The target was a DUF6221 family protein from an unclassified Nocardiopsis, with this sequence: MTRTDPHLGRSGTSMTIVEFLNARLDEEQAVARKARPGPWHADGEGAKVLDGAGSPVVEAGGSPDTARHIARHHPERVLREVALRRRMIQEIDEYTRFSGKRLDGELARQVLGALAGAYSDHPDHRAEWTV

The starting minibinder had this sequence: SNEGEITPEEIEENKELFEKIAEILVKKFVEKAKEEGESPEEIEEEAPKAYESYLKGLINLYKIFREAGEDLPEEFKNLLQ

Structure prediction before any mutation:
């Protein structure tokens, strides 16, 4: 068995939870910025997802619930969610830098760990971040 | 209000939630302090300070979401389980 995980070839330091989260948010942002503009919506039969111009984005295999789910997560919504999570990370980072004591670290650990949990299936996720 | 920021009434509406979360965080802080060998006297001195710091941090995070026009973050609910 060989490891193919890119972080094993790094310059001798492990990835921090903030670095991990920002990388995941950068990836989500990049995908959303390249996607067909929203808002998206399911058609009347629920089999297709349409963009803001009414053009088909994807066919949802005959599942109205799947089409609705996909449409709900259109790029503008994803970008808003990314922006809020970046601010949350920034607030926690400022909070820990300002206080400087371990007394404050439990809030940061719980919040950042919860955010990282959304990516618990990512190969760079570390079990010690689980809260 | 001065800047159109979060009103005291909005903070008060969520005060009980923030207090419950801060209490959970203090319990985790105390458990870790005991595992690290801190004395009961040290923990009694530190715990109220940790509580106030956690409460302030939670309020600041809430302000960020409310300024963006969003409801309380899902992450706050996760802290309660």
């Amino acid at each position: 068995m060989t490891r193919t995980d890119p972080h094993l070839g790094r310059s001798g330091t492990s990835m921090t939870i903030v670095e991990f989260l920002n990388a995941r948010l950068d990836e989500e942002q990049a995908v959303a910025r390249k996607a067909r503009p929203g808002p998206w919506h399911a058609d009347g039969e629920g089999a297709k997802v349409l963009d803001g111009a009414g053009s088909p984005v994807v066919e949802a295999g005959g599942s109205p619930d799947t089409a609705r789910h996909i449409a709900r997560h259109h790029p503008e919504r994803v970008l808003r969610e990314v922006a809020l999570r970046r601010r949350m990370i920034q607030e926690i980072d400022e909070y820990t830098r300002f206080s400087g004591k371990r007394l404050d670290g439990e809030l940061a650990r719980q919040v950042l760990g919860a955010l990282a949990g959304a990516y618990s299936d990512h190969p760079d996720h570390r079990a010690e971040w689980t809260v | 209000s001065n800047e159109g920021e979060i009103t005291p009434e909005e903070i008060e509406e969520n005060k009980e939630l923030f207090e419950k979360i801060a209490e959970i965080l203090v319990k985790k802080f105390v458990e870790k302090a005991k595992e690290e060998g801190e004395s009961p006297e040290e923990i009694e001195e530190e715990a109220p300070k940790a509580y106030e710091s956690y409460l302030k941090g939670l309020i600041n995070l809430y302000k960020i979401f409310r300024e963006a026009g969003e409801d309380l973050p899902e992450e706050f609910k996760n802290l309660l389980q």

Every structure here, and every gain, loss or tie in binding, was computed rather than measured.

The first candidate combined Ala50→Phe, Leu58→Ile and Asn60→Asp in the binder's second helix with Phe76→Ile in its third. Ala50 had grazed target Leu103, Leu58 had rested on target Leu107, and Asn60 had hydrogen-bonded to target Glu91, while Phe76 had no regular partner. It was predicted to bind more weakly than the starting design, which remained the current lead. No reliable binding position emerged. An aspartate might repel Glu91, but no single substitution could be blamed.

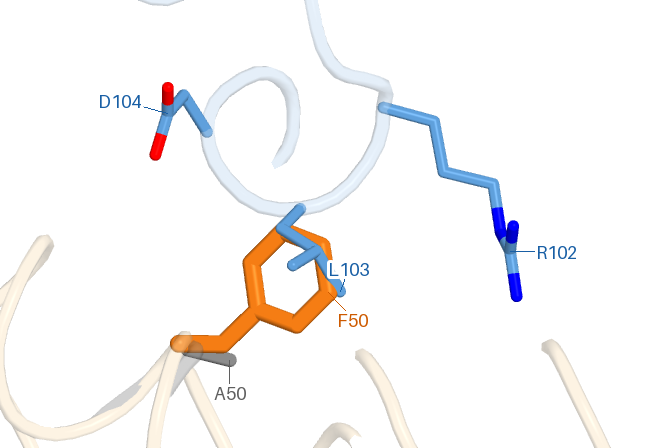
Ala50→Phe overlaid on the earlier pose, with the old side chain gray, the new one orange, and target Arg102, Leu103 and Asp104 blue. Only one of the repeated predictions is pictured each time, with dashes for its possible hydrogen bonds; a bond that most other predictions lack is treated as absent in the text.

Next came Tyr54→Trp in the second helix, where tyrosine had hydrogen-bonded to the backbone of target Leu103 and touched Asp104, Glu106 and Leu107. The candidate was predicted to bind more weakly. Its placement was uncertain, perhaps because tryptophan's larger ring fitted poorly.

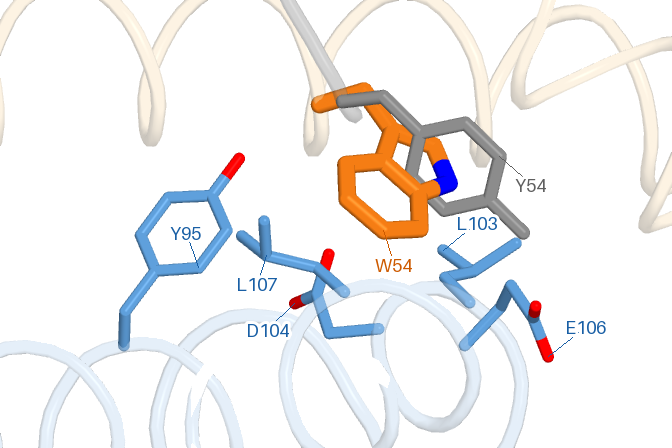
Tyr54→Trp among target Tyr95, Leu103, Asp104, Glu106 and Leu107.

In the first helix, Leu25→Tyr replaced a side chain that lay against target Leu107 and Gln110. The prediction had it binding more weakly, with no dependable pose. A bulky ring with a polar tip may have suited that spot less than leucine.

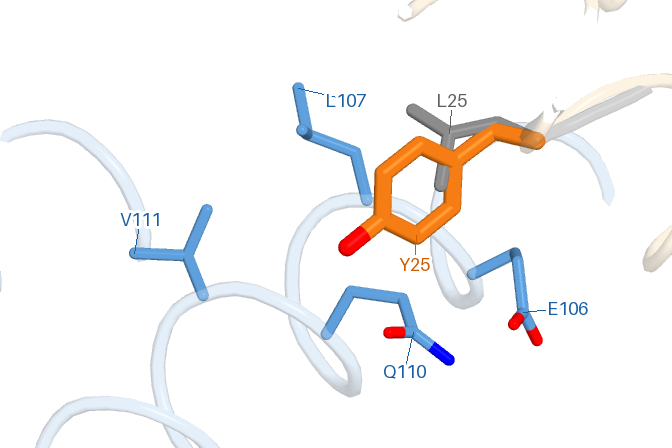
Leu25→Tyr overlaid on the earlier pose, near target Leu107, Gln110 and Val111.

Glu46→Val changed a second-helix residue that leaned on target Leu103. This candidate was expected to bind more weakly. Its contacts were unresolved, though valine's shorter reach and lower preference for helices could have mattered.

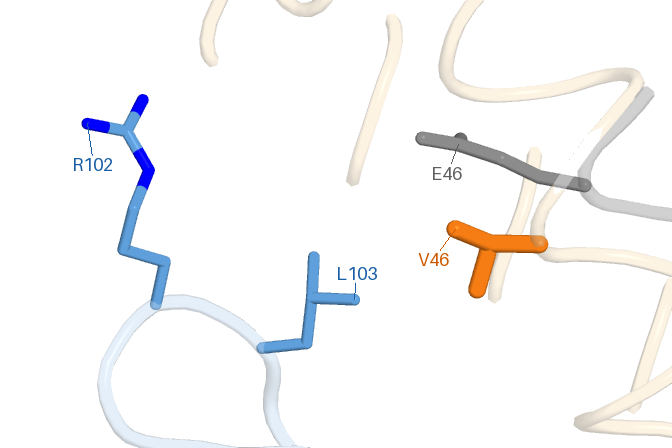
Glu46→Val beside target Arg102 and Leu103.

Another candidate joined Glu38→Asp, in a loop, with Lys49→Gln, Tyr54→Met and Leu58→Trp in the second helix. Glu38 had formed a salt bridge with target Arg102, Lys49 had no lasting contact, and Tyr54 and Leu58 both met target Leu107. The set was predicted to bind more weakly and could not be placed with confidence. Reshaping two neighboring contacts at once may have spoiled the fit.

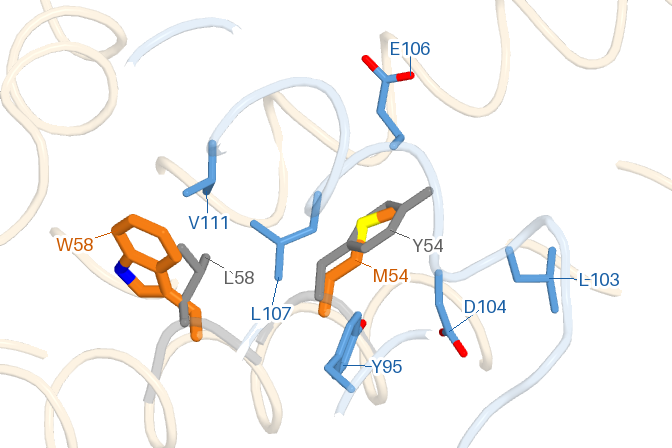
Tyr54→Met and Leu58→Trp overlaid on the earlier pose, near target Tyr95, Leu103, Leu107 and Val111.

Leu25→Ala revisited the first-helix contact with target Leu107 and Gln110. The result was predicted to bind more weakly, without a clear pose. Since both a larger and a smaller residue had lost ground, leucine's size seemed to suit this arrangement.

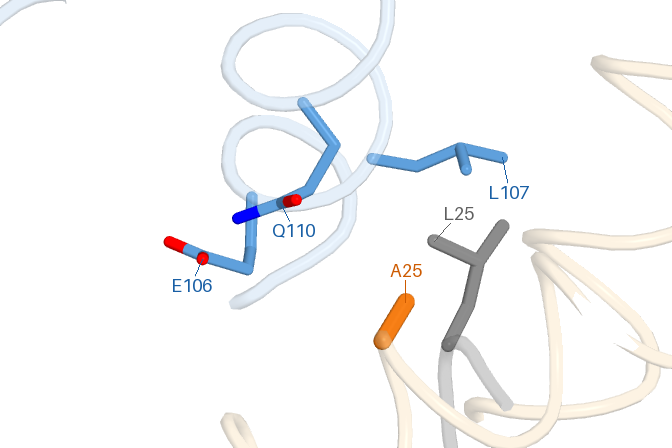
Leu25→Ala near target Glu106, Leu107 and Gln110.

With Ile64→Leu, the substitution fell on a second-helix residue lying against target Arg87 and Glu91. The candidate was modelled as binding more weakly. Only the side chain's branching had changed, and there was no trustworthy pose to explain the loss.

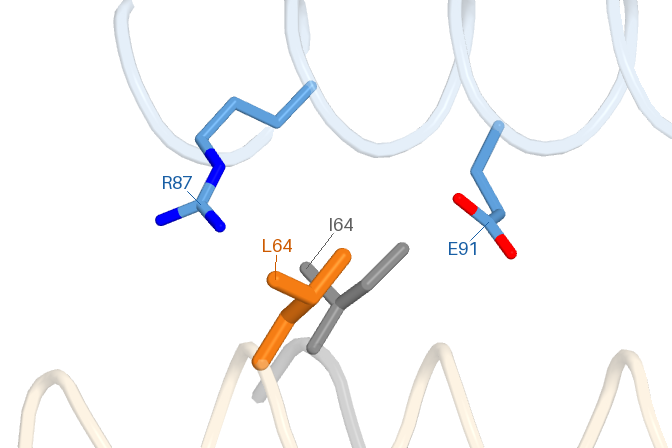
Ile64→Leu beside target Arg87 and Glu91.

Glu38→Asp was then tried alone, at the loop position paired with target Arg102. It was predicted to bind more tightly and became the current lead. Aspartate kept the salt bridge, and its shorter side chain may have given up less freedom in forming it.

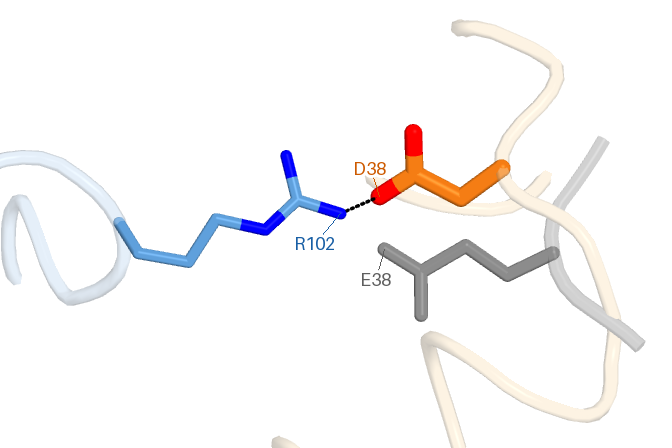
Glu38→Asp with target Arg102.

On that background, Ser53→Phe replaced a second-helix serine that hydrogen-bonded to target Tyr95 through both backbone and side chain. This candidate was predicted to bind far more weakly than the current lead. It had no convincing pose, possibly because the hydroxyl was gone and the ring lacked room in that arrangement.

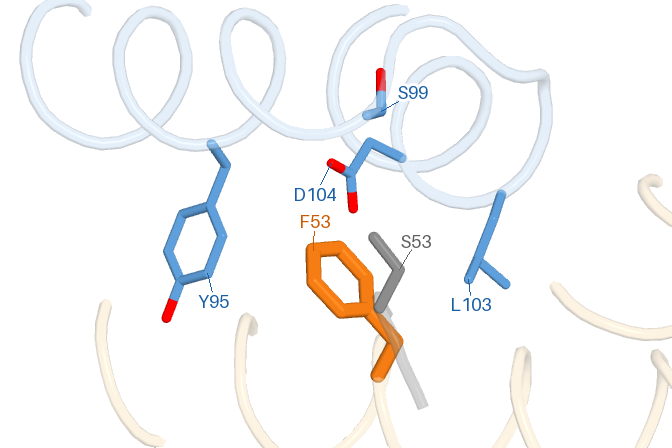
Ser53→Phe near target Tyr95, Ser99, Leu103 and Asp104.

The next candidate combined Ser53→Phe, Tyr54→Phe and Gly57→Phe in the second helix with Glu75→Val in the third. Ser53 had bonded to target Tyr95, Tyr54 had touched target Glu106 and Leu107, Gly57 had skimmed target Tyr95 and Leu107, and Glu75 had formed a salt bridge with target Arg85. It was predicted to bind far more tightly, and all four substitutions entered the current lead.

The binder shifted. Its Phe53 now met target Glu94, Tyr95 and Phe98; Phe54 met target Tyr95, Phe98 and Leu103; and Phe57 met target Glu91, Ile92, Tyr95 and Leu107. Val75 reached target Leu107 and Gln110, while binder Phe29 and Ala50 gained target Phe98. Three rings around Tyr95 probably buried a broad hydrophobic patch. Phe53, harmful alone, apparently needed the accompanying changes in order to fit.

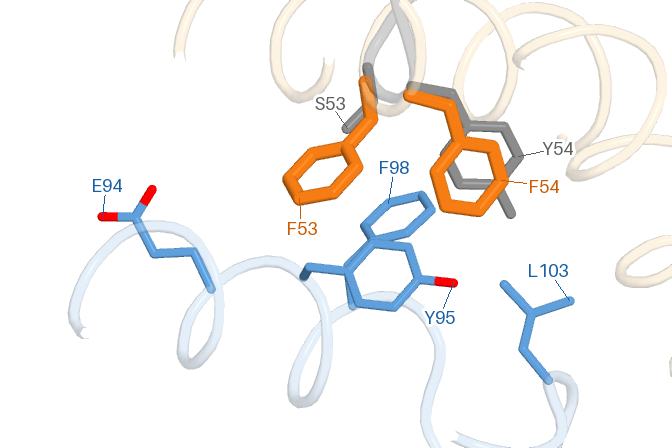
Tyr54→Phe and Ser53→Phe with target Glu94, Tyr95, Phe98 and Leu103, the old binder overlaid on the new pose.

Gly4→Glu, in the opening loop, then accompanied Glu52→Lys, Phe54→Tyr and Phe57→Gly in the second helix. The first two positions had no steady partner, while both rings pressed on target Tyr95. The prediction had this candidate binding far more weakly. The binder moved, Tyr54 lacked the Tyr95 contact, and Gly57 only brushed that residue; Glu4 and Lys52 stayed unengaged. Lost aromatic packing was the likeliest cause.

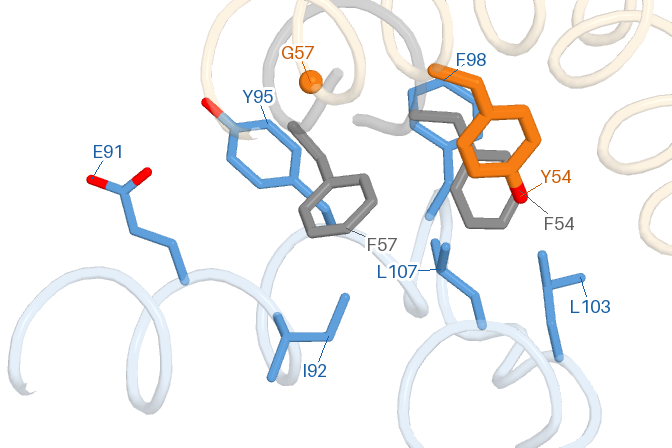
Phe54→Tyr and Phe57→Gly among target Ile92, Tyr95, Phe98, Leu103 and Leu107.

Another set comprised Lys28→Leu and Phe29→Ile in the first helix, Ile64→Gln in the second, and Pro73→Ile in a loop. Phe29 had covered target Phe98, Ser99 and Arg102, and Ile64 target Leu84, Arg87 and Met88; the others made little or no contact. It was expected to bind far more weakly. No pose was secure, but losing a ring and making a hydrophobic contact polar could both have contributed.

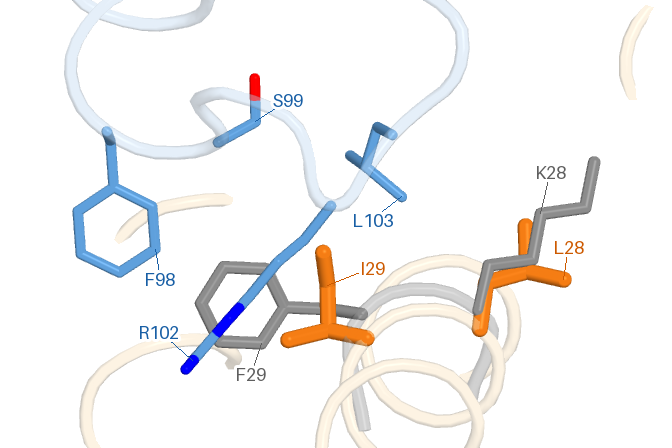
Phe29→Ile and Lys28→Leu overlaid on the earlier pose, near target Phe98, Ser99, Arg102 and Leu103.

The loop substitution Asp38→Tyr came with Lys49→Leu, Phe53→Asp and Phe65→Trp in the second helix. Asp38 had paired with target Arg102, Lys49 had grazed target Phe98, Phe53 had covered target Glu94, Tyr95 and Phe98, and Phe65 had rested on target Met88. This candidate was predicted to bind far more weakly. In a shifted pose, Tyr38 touched target Leu103, Trp65 met target Leu84 and Met88, Leu49 had no partner, and Asp53 sat near target Asp104. Those like charges, the missing ring and the lost salt bridge were all plausible causes.

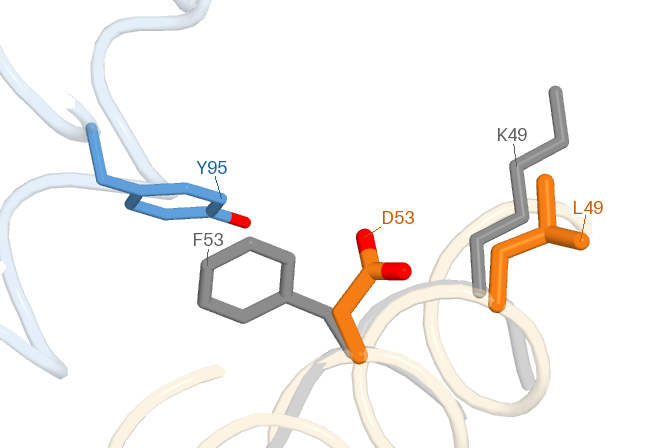
Phe53→Asp and Lys49→Leu with target Tyr95, the old binder overlaid on the new pose.

Phe65→Tyr added a hydroxyl to the second-helix ring resting on target Met88. The candidate was modelled as binding far more weakly. Tyr65 kept that contact and hydrogen-bonded to the backbone of target Leu84, but the binder moved, separating its Phe29 from target Phe98 and its Lys32 and Glu46 from target Arg102. Accommodating one hydrogen bond seemed to cost more valuable contacts elsewhere.

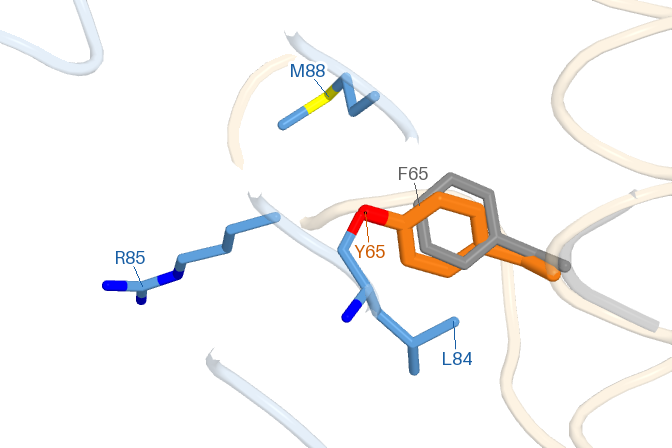
Phe65→Tyr with target Leu84, Arg85 and Met88, the old binder overlaid on the new pose.

Phe57→Gly was tested alone, at the second-helix site facing target Glu91, Ile92, Tyr95 and Leu107. It was predicted to bind far more weakly. Glycine scarcely reached Glu91, presumably leaving a gap and perhaps loosening the helix. This isolated Phe57 as an important part of the current lead.

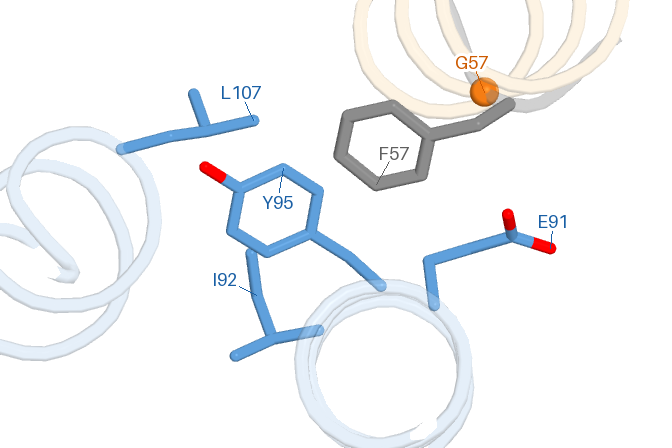
Phe57→Gly among target Glu91, Ile92, Tyr95 and Leu107.

Ile64→Leu returned, with the second-helix isoleucine now lying against target Leu84, Arg87 and Met88. This time the candidate was predicted to bind more tightly, and it became the current lead. Leu64 touched target Arg87 and Met88, and binder Phe76 gained target Val111. The same substitution had hurt earlier, suggesting that leucine's shape suited the shifted interface specifically.

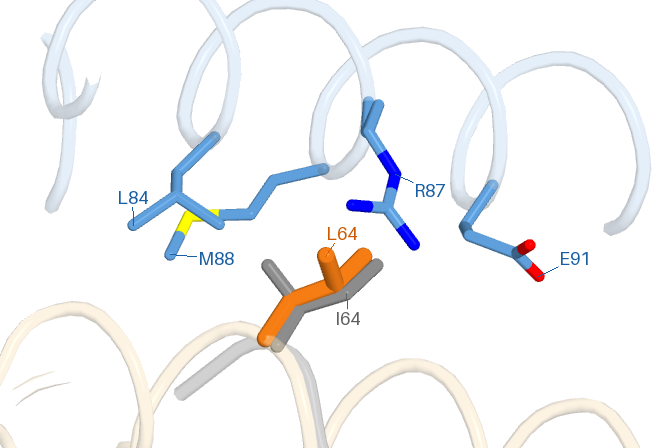
Ile64→Leu beside target Leu84, Arg87, Met88 and Glu91.

Glu3→Gln removed a charge from the opening loop, where glutamate had just brushed target Arg80. Predicted binding was essentially unchanged, so the current lead stayed. Gln3 made no consistent contact, and the position was probably too peripheral to matter.

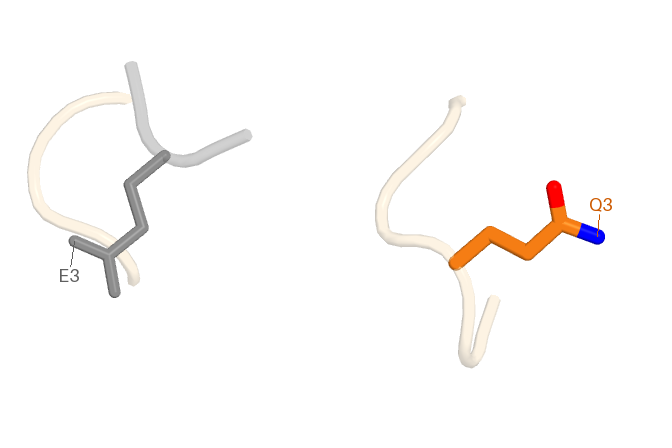
Glu3→Gln, with the old binder overlaid on the new pose and no target residue close enough to draw.

Lys49→Glu reversed a second-helix charge at the fringe of target Phe98. The candidate was predicted to bind about as tightly as the current lead and was not kept. Glutamate made the same glancing contact, suggesting that charge mattered little there.

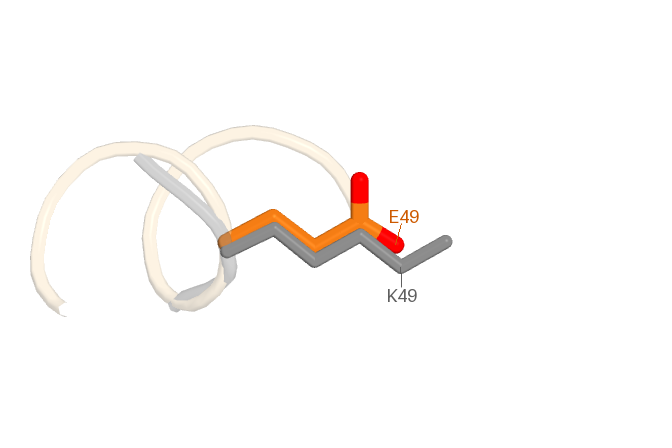
Lys49→Glu, with no target residue near enough to show.

The best design overall carried Glu38→Asp, Ser53→Phe, Tyr54→Phe, Gly57→Phe, Ile64→Leu and Glu75→Val. It was predicted to bind far more tightly than the starting design, with a confidently modelled interface.

Its sequence was: SNEGEITPEEIEENKELFEKIAEILVKKFVEKAKEEGDSPEEIEEEAPKAYEFFLKFLINLYKLFREAGEDLPEVFKNLLQ

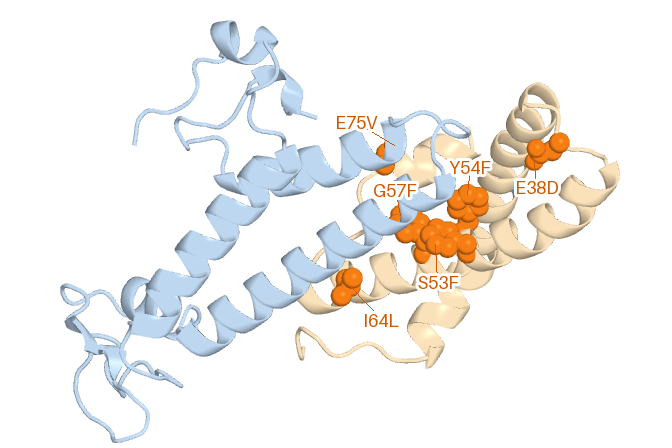
The final complex, with the target pale blue, the binder pale orange, and side chains that differ from the start as orange spheres.

For this target, the predictions favored phenylalanines at binder positions 53, 54 and 57, gathered around target Tyr95 and reaching Phe98 and Leu107, although only Phe57 had its contribution isolated. Farther along that helix, they favored hydrophobic Leu64 and Phe65 against target Met88. Binder Phe29 on target Phe98, Phe76 on target Leu107 and Val111, and Val75 on target Gln110 extended the modelled packing. At the edge, acidic side chains suited target Arg102, which paired with binder Glu36, Asp38 and Glu46, with aspartate preferred over glutamate at 38.

Once that interface had formed, the predictions argued against glycine at binder position 57, tyrosine at 65 and, less certainly, an acid at 53. They also cautioned against judging a substitution apart from its neighbors, since Phe53 and Leu64 each weakened predicted binding in one setting and belonged to the best design in another.